The target is a reverse transcriptase zinc-binding domain-containing protein from Solanaceae.

Target sequence: MYIAAKSQFQKVTWKNLVLGDVTIPRHLFILWLALNQRLATVDRLAKWKIDVPKECVLCTSQKEETLDHLFFECAYARSIWAALVGWLKEKHNVGSWEQELKWLIKRTNNSRPRAQVLTFLFAATIYYTWMERNKRRFQNQCITYAERVREIALQLHIKGQNMSKWKSMLEQLNRYSSGNNV

Starting minibinder sequence: MVTKEDVKLYFDFIDNGDKEEAVEELKKIYNSDSKELQKALAKEFAKYFDEAENNPKMRKLILLMTKVTAEAT

Predicted starting complex, target first:
């Protein structure tokens, strides 16, 4: 009873991450699945008796791929999110999935540009981590976390070309990006 | 014009064995700019994900959609 009530409360509190108009639709699809614990991670595939290598393909830890590992015990995903949060100059140490959701909910409960950008970057982090995991398992393609950070930053600027409210913030980030993006 | 109800119908077609055309329509929905359709797609996917414990056809659908996301850019 208590566990079920806690899970229901957490679902209600994260709805702000998916209600806004700022997230790219493909990113929203993956984010929603992750928030509802419906990504087909290997621990779930194993319960269905689907034989795939258990270990995470994104990092070198040799740990089993679970949602909680991918976000953000995994060094690959953690490095992406930490770089983006640092790019926004947030003083924040990336923690577990639950810790990151709590941190985000408090900072994304409004429609100000910073909250919208933070939501956009989180959704992109979830999407590109999952995308890279799939490409490594099914397509023999490996892209570094640093390249993914650059791609996400580029997507933010492309999105921002149609977001007049973001103009001042993106100009500041653009100046910072040319000095700090790898 | 694709609607939320169409998403449910495409999953029903796959469940009933008419999967090749329905998969292509779901790919188009996944690649669309419609937030409403993406949310509907995710809700149907989650429903079939829950059913996969006892339904091998739903397991195959989940794997198919996972691979489809790897092909999208």
């Amino acid at each position: 009873m208590y566990i079920a009530a806690k899970s229901q409360f957490q679902k209600v509190t994260w709805k702000n991450l998916v209600l806004g108009d700022v997230t790219i639709p493909r990113h929203l699809f993956i984010l929603w699945l992750a928030l509802n614990q419906r990504l087909a991670t290997v621990d779930r595939l194993a319960k269905w008796k689907i034989d795939v290598p258990k270990e995470c393909v994104l990092c070198t830890s040799q740990k089993e791929e679970t949602l909680d590992h991918l976000f953000f015990e995994c060094a690959y995903a953690r490095s992406i999110w930490a770089a983006l949060v640092g790019w926004l100059k947030e003083k924040h140490n990336v923690g577990s999935w639950e810790q990151e959701l709590k941190w985000l909910i408090k900072r994304t409960n409004n429609s100000r540009p910073r909250a919208q950008v933070l939501t956009f970057l989180f959704a992109a982090t979830i999407y590109y981590t999952w995308m890279e995991r799939n490409k490594r398992r099914f397509q023999n393609q490996c892209i570094t976390y640093a390249e993914r950070v650059r791609e996400i930053a580029l997507q933010l600027h492309i999105k921002g070309q149609n977001m007049s409210k973001w103009k001042s913030m993106l100009e500041q980030l653009n100046r910072y990006s040319s000095g700090n993006n790898v | 014009m694709v609607t939320k109800e169409d998403v449910k119908l495409y999953f029903d077609f796959i469940d009933n064995g008419d999967k090749e055309e329905a998969v292509e329509e779901l790919k188009k929905i996944y690649n669309s700019d419609s937030k409403e359709l993406q949310k509907a797609l995710a809700k149907e996917f989650a429903k079939y994900f829950d059913e996969a414990e006892n339904n091998p056809k739903m397991r195959k659908l989940i794997l198919l959609m996972t691979k489809v996301t790897a092909e999208a850019t």

All structures and binding effects described here are computed predictions, not measurements.

The first design makes two replacements in the binder, p.Asp33Glu and p.Arg59Leu. Asp33, in a loop, only grazes target Pro25, while Arg59, on helix 4, lies against target Trp48. The design comes out far behind the starting sequence in the prediction. No reliable binding mode emerges, so neither replacement can be singled out, and the start remains the parent sequence.

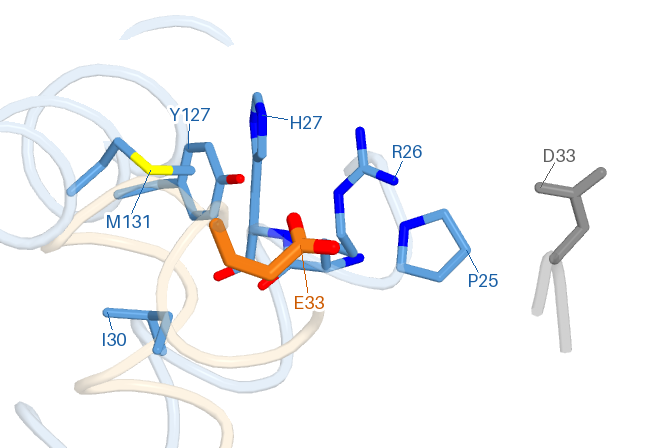
p.Asp33Glu overlaid on the parent's pose near target Pro25 and Arg26, with the old side chain gray, the new one orange and target residues blue. Each close-up shows one of several predicted models, with close polar atoms joined by dashes; the discussion ignores those that don't recur across predictions.

Next come p.Lys35Thr and p.Ile62Ser. Lys35, on helix 3, forms a salt bridge with target Asp21, hydrogen-bonds to the Gly20 backbone and touches Leu28. Ile62, on helix 4, rests on target Trp48. This design ranks lower, and its placement is uncertain. Small polar side chains may supply too little contact surface here.

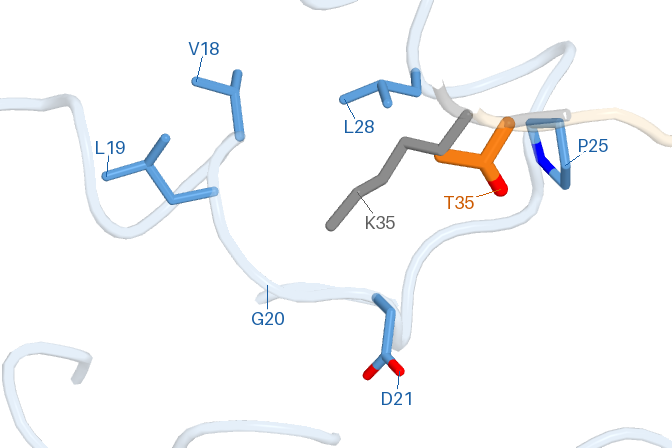
p.Lys35Thr with target Gly20, Asp21 and Leu28.

The pair p.Ser32Thr and p.Leu63Trp alters a helix 2 serine that brushes target Pro25 and a helix 4 leucine that meets target Leu45. Predicted binding is much worse, with no dependable pose. An indole may be too bulky for the leucine's place.

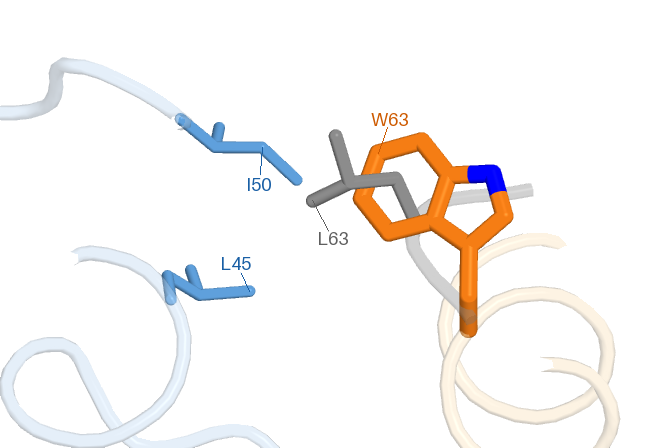
p.Leu63Trp with target Leu45 and Ile50.

Another design combines p.Phe49Leu with p.Leu63Phe. Phe49, on helix 3, spans target Arg38, Leu39, Ala40, Arg44 and Trp48, and Leu63 adjoins target Leu45. It underperforms badly in silico and cannot be placed with confidence. Losing a broad ring at 49 could be costly, as could gaining one at 63.

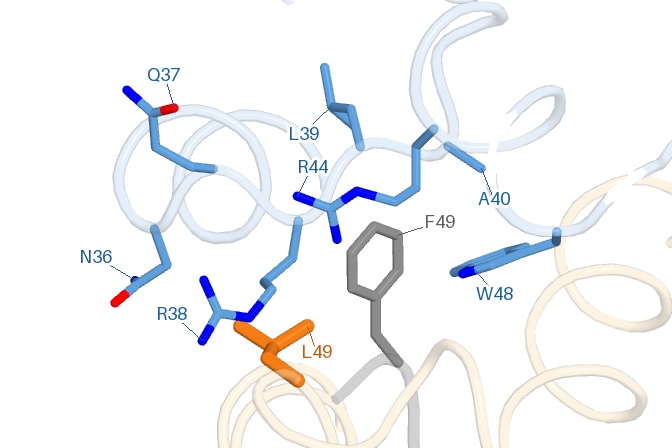
p.Phe49Leu overlaid on the parent's pose among target Arg38, Leu39, Ala40, Arg44 and Trp48.

With p.Phe49Tyr and p.Thr66Asn, the same ring changes alongside a helix 4 threonine that only skims target Ala40, Trp130, Arg133, Asn134 and Phe138. The design comes out ahead in the prediction and becomes the parent sequence. Tyr49 keeps the ring's contacts and adds a hydrogen bond to the target's Leu39 backbone. Asn66 bonds to the target's Ala40 backbone, touches Phe138 and uses its own backbone to bond with Asn134. Both side chains seem to satisfy exposed main-chain groups, though their contributions cannot be separated.

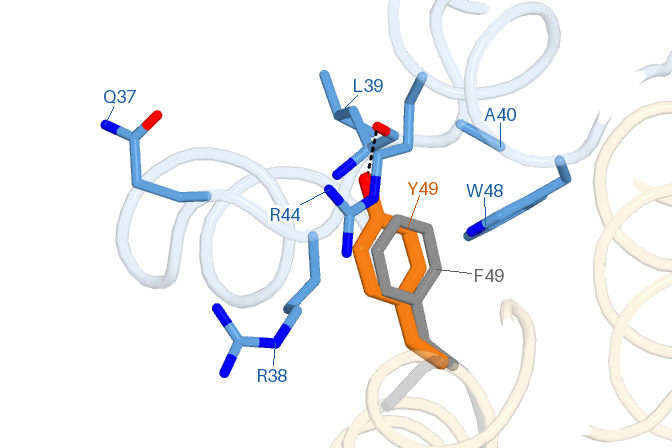
p.Phe49Tyr with target Arg38, Leu39, Ala40, Arg44 and Trp48.

On helix 4, p.Arg59Lys and p.Thr69His change the arginine beside target Trp48 and a threonine hydrogen-bonded to target Asn134. The result ranks far lower, without a trustworthy pose. Lysine keeps the charge but lacks the flat guanidinium that can stack on an indole, which is one possible explanation.

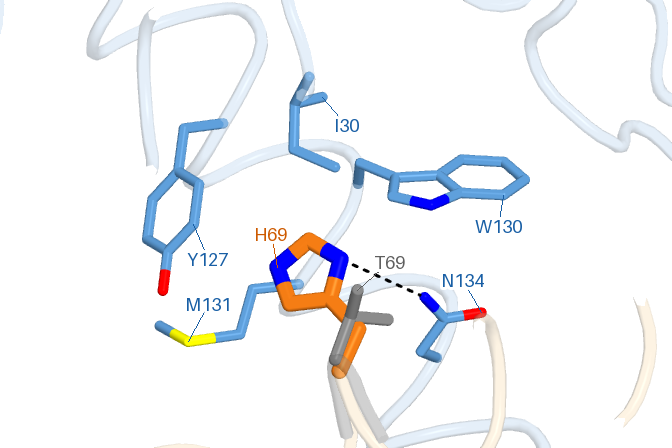
p.Thr69His with target Trp130, Met131 and Asn134.

Both p.Ala52Ile and p.Ile62Asn affect residues touching target Trp48. This design is predicted to bind much worse, and no clear arrangement is found. Isoleucine might crowd the indole, while asparagine offers it a poorer nonpolar surface.

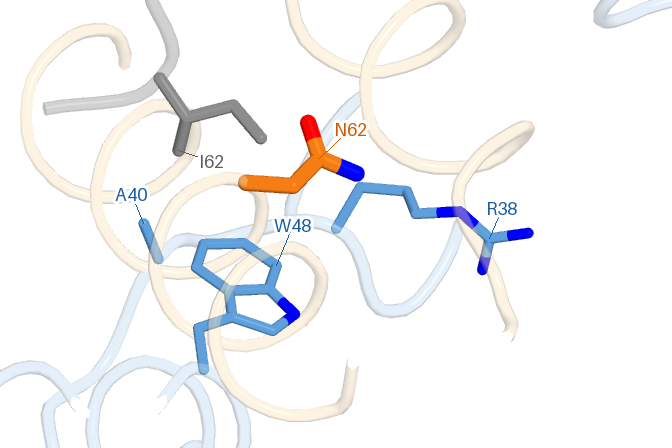
p.Ile62Asn overlaid on the parent's pose near target Ala40 and Trp48.

The replacements p.Ser34Val and p.Arg59Tyr involve a loop serine at the fringe of target Pro25 and, again, the arginine on target Trp48. The design falls far behind in the prediction, its pose unresolved. Leucine, lysine and tyrosine at 59 have now all accompanied large losses, suggesting a preference for arginine, although none appears alone.

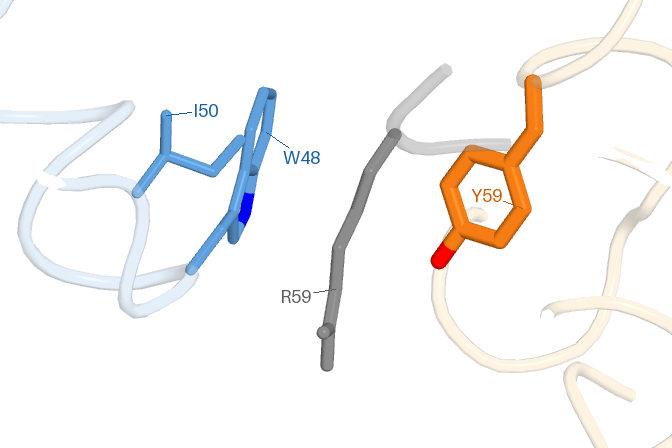
p.Arg59Tyr overlaid on the parent's pose beside target Trp48 and Ile50.

Helix 3 then receives p.Lys35Leu, p.Gln38Met, p.Phe45Tyr and p.Ala46Phe. In the parent sequence, Lys35 bonds to the backbone of target Gly20 and Asp21, Gln38 touches target Pro25 and Phe29, Phe45 meets target Leu33, and Ala46 scarcely reaches target Arg38. The design strongly outperforms its parent in silico, and all four replacements are carried forward.

Leu35 now lies on target Trp32, and Met38 covers target Pro25, Arg26 and Phe29. Tyr45 contacts target Phe29, Leu33 and Arg38 and hydrogen-bonds to the Arg38 backbone, while Phe46 reaches target Trp32, Leu33, Asn36 and Arg38. Together they probably bury this largely hydrophobic helix face more fully, outweighing the lysine's lost bonds.

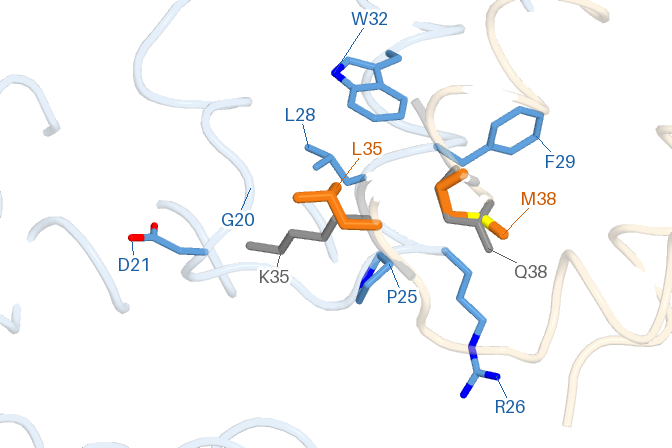
p.Lys35Leu and p.Gln38Met with target Pro25, Arg26, Phe29 and Trp32.

In the following design, p.Tyr30Pro and p.Lys39Tyr change a helix 2 ring lying on target Arg26 and Phe29 and a helix 3 lysine against target Trp32. It ranks much lower. Tyr39 still touches Trp32, but Pro30 hardly reaches Arg26, and binder Thr69 loses its bond to target Asn134. Proline removes aromatic surface and may also distort the helix.

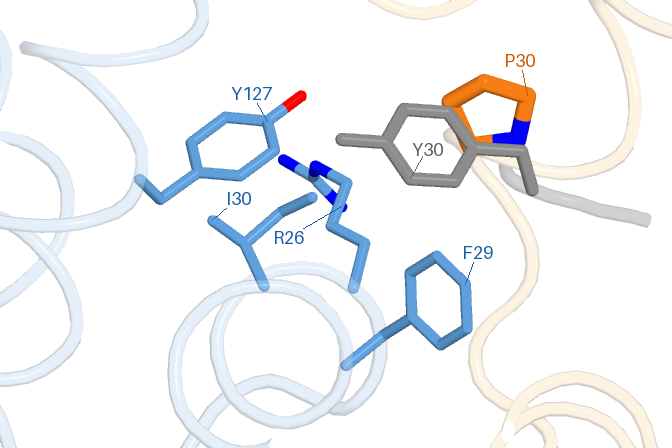
p.Tyr30Pro with target Arg26 and Phe29.

The combination p.Tyr30Trp and p.Thr69His revisits that tyrosine, along with the threonine that touches target Ile30 and bonds to Asn134. It is predicted to bind better and becomes the parent sequence. Trp30 contacts target Arg26 and Met131, and His69 contacts target Phe29 and Met131. Binder Thr73 also gains Met131, while Leu63 moves from target Leu45 to Phe138. The larger rings plausibly enclose the methionine together. His69 also appeared in an earlier, lower-ranked design, so its partners or the changed background evidently matter.

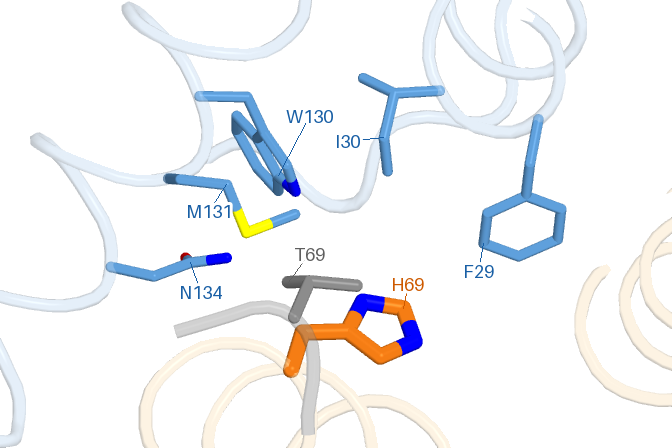
p.Thr69His with target Phe29, Met131 and Asn134.

Now p.Ala42Arg, p.Glu53Gln, p.Ile62Arg and p.Glu71Gln arrive together. Ala42 sits against target Phe29 and Trp32, Glu53 pairs with target Arg44, Ile62 touches target Trp48, and Glu71 grazes target Gln139. The design underperforms severely in silico, yielding no credible pose. Long charged side chains may suit these nonpolar contacts poorly, and every replacement makes the binder more positive against an arginine-bearing surface.

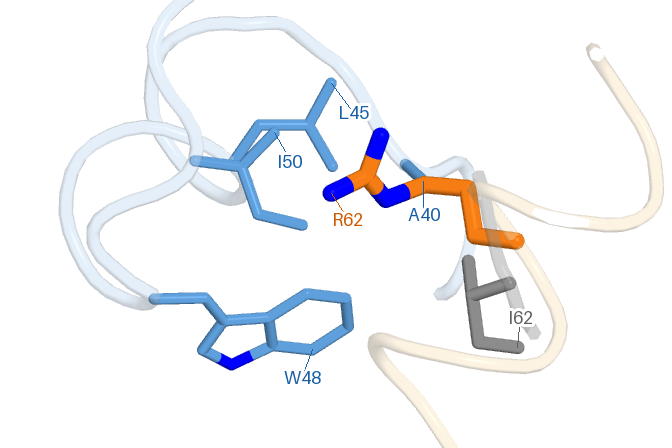
p.Ile62Arg overlaid on the parent's pose near target Leu45, Trp48 and Ile50.

Pairing p.Trp30Tyr with p.Ser34Asn changes the indole on target Arg26 and Met131 and the serine skirting target Pro25. The prediction puts this design far behind. Asn34 remains peripheral, while Tyr30 touches target Arg26, Phe29 and Tyr127. Both it and binder Thr73 lose Met131, supporting the inference that tryptophan helps cover that methionine.

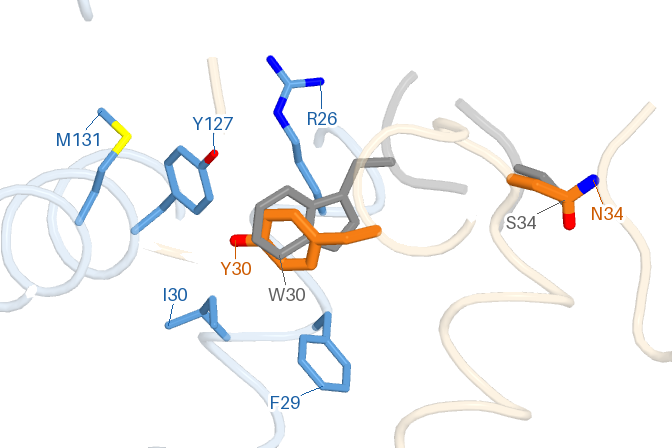
p.Trp30Tyr and p.Ser34Asn with target Arg26, Phe29, Tyr127 and Met131.

The design carrying p.Glu53Asn and p.Glu71Asp shortens the salt-bridge partner of target Arg44 and the glutamate near target Gln139. It ranks lower. Asn53 hydrogen-bonds to target Trp48 and Asp71 to Gln139, but the salt bridge disappears, as does binder Asn66's bond to the target's Ala40 backbone. The new bonds apparently do not compensate.

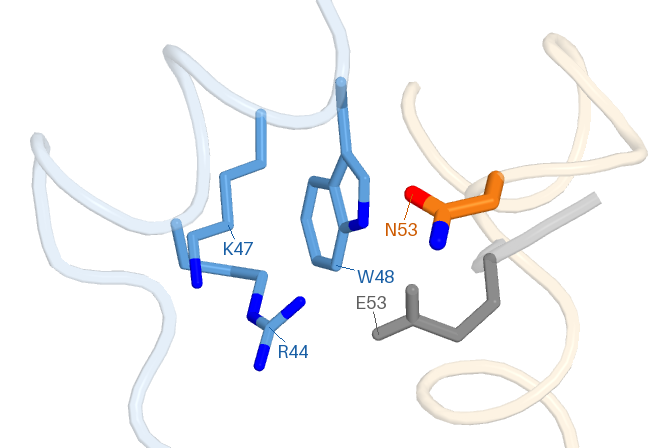
p.Glu53Asn with target Arg44 and Trp48.

Next, p.Asp33Tyr, p.Ser34Trp, p.Leu63Ile and p.Asn66Leu are combined. The two loop residues lie at the edge of target Pro25, Leu63 and Asn66 both touch target Phe138, and Asn66 bonds to the target's Ala40 backbone. Predicted binding is far worse, and the pose is uncertain. Leucine cannot make asparagine's side-chain bond, but the cause cannot be narrowed to one change.

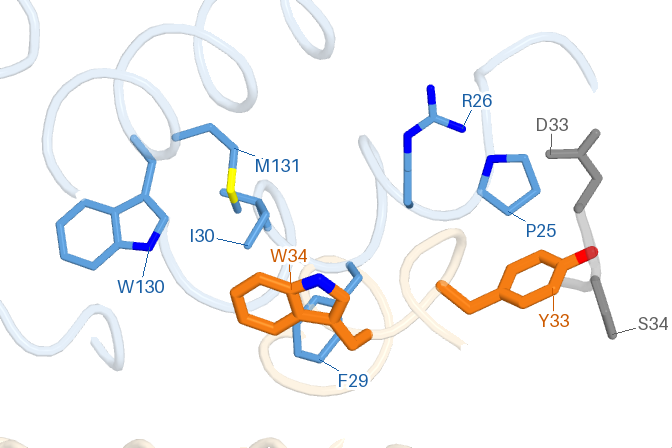
p.Asp33Tyr and p.Ser34Trp overlaid on the parent's pose near target Pro25 and Arg26.

With p.Ala42Met and p.Asn66Asp, the alanine against target Phe29 and Trp32 changes together with the asparagine bonded to target Ala40. The design comes out far behind in the prediction. Met42 keeps both aromatic neighbours, and Asp66 gains a salt bridge with target Arg133 and a hydrogen bond to Trp130. However, the bond to Ala40 is lost, along with binder Tyr45's bond to the target's Arg38 backbone. Anchoring to this loop may matter more than an added charge pair, or methionine may wedge the helix outward.

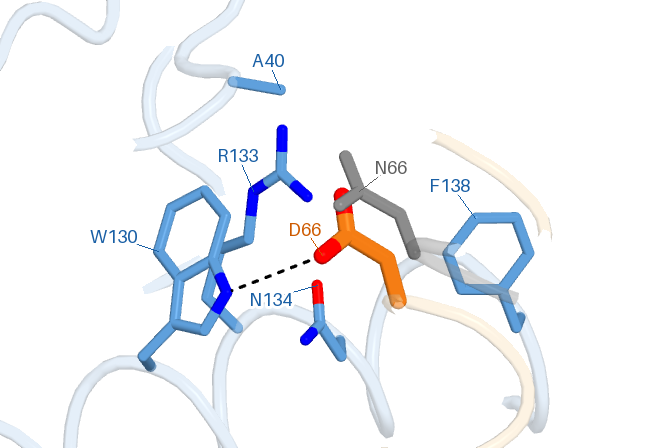
p.Asn66Asp with target Ala40, Trp130, Arg133, Asn134 and Phe138.

The replacements p.Met38Glu and p.Ile62Val alter the methionine spanning target Pro25, Arg26, Phe29 and Trp32 and the isoleucine on target Trp48. This design underperforms in silico. Glu38 no longer reaches Trp32, Val62 still touches Trp48, and binder His69 trades target Phe29 for a bond to Asn134. A carboxylate and a shorter branch probably cover these nonpolar surfaces less well.

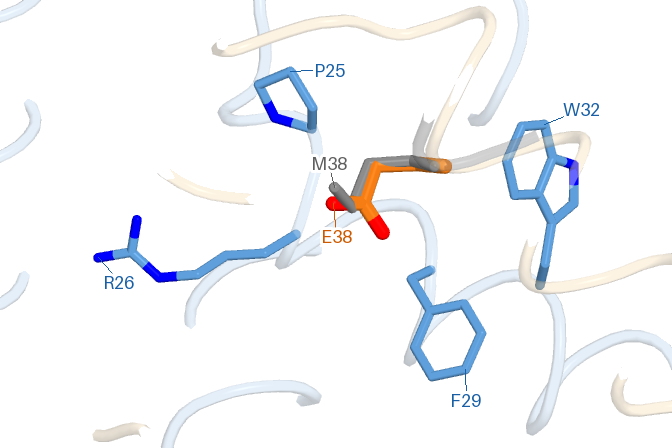
p.Met38Glu with target Pro25, Arg26, Phe29 and Trp32.

The best design overall carries p.Tyr30Trp, p.Lys35Leu, p.Gln38Met, p.Phe45Tyr, p.Ala46Phe, p.Phe49Tyr, p.Thr66Asn and p.Thr69His. It is predicted to bind far better than the start, with a confidently modelled interface.

Final sequence: MVTKEDVKLYFDFIDNGDKEEAVEELKKIWNSDSLELMKALAKEYFKYYDEAENNPKMRKLILLMNKVHAEAT

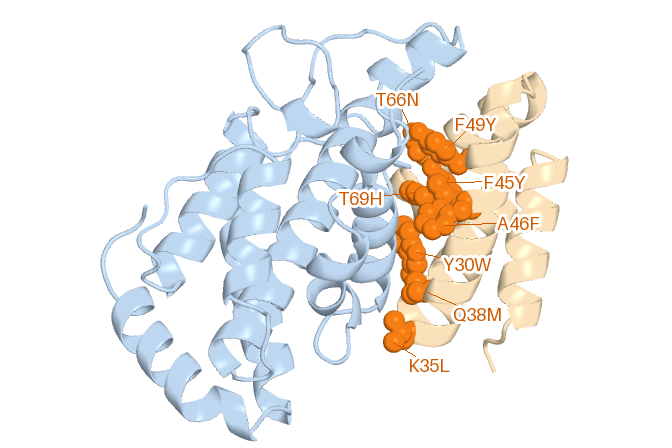
The whole final complex, with the target pale blue, the binder pale orange and side chains that differ from the start as orange spheres.

The predictions favor broad nonpolar coverage of target Phe29, Trp32 and Leu33 by binder Leu35, Met38, Leu41 and Phe46, with a small alanine at 42. They also favor Trp30 and His69 together around target Met131. Neutral hydrogen-bonding side chains, Tyr45, Tyr49 and Asn66, suit the target's backbone from Arg38 to Ala40, while binder Asp50 and Glu53 pair with target Arg38 and Arg44. Target Trp48 appears best served by the binder's Ala52, Arg59 and Ile62, and target Phe138 by Leu63 and Asn66.

The predictions disfavor proline at binder position 30, large side chains at 42, aromatics at 63, polar or shorter residues at 62, and giving up Arg59, the ring at 49 or the bonds to the target's loop. Because replacements always come in groups, each single-position preference remains an inference.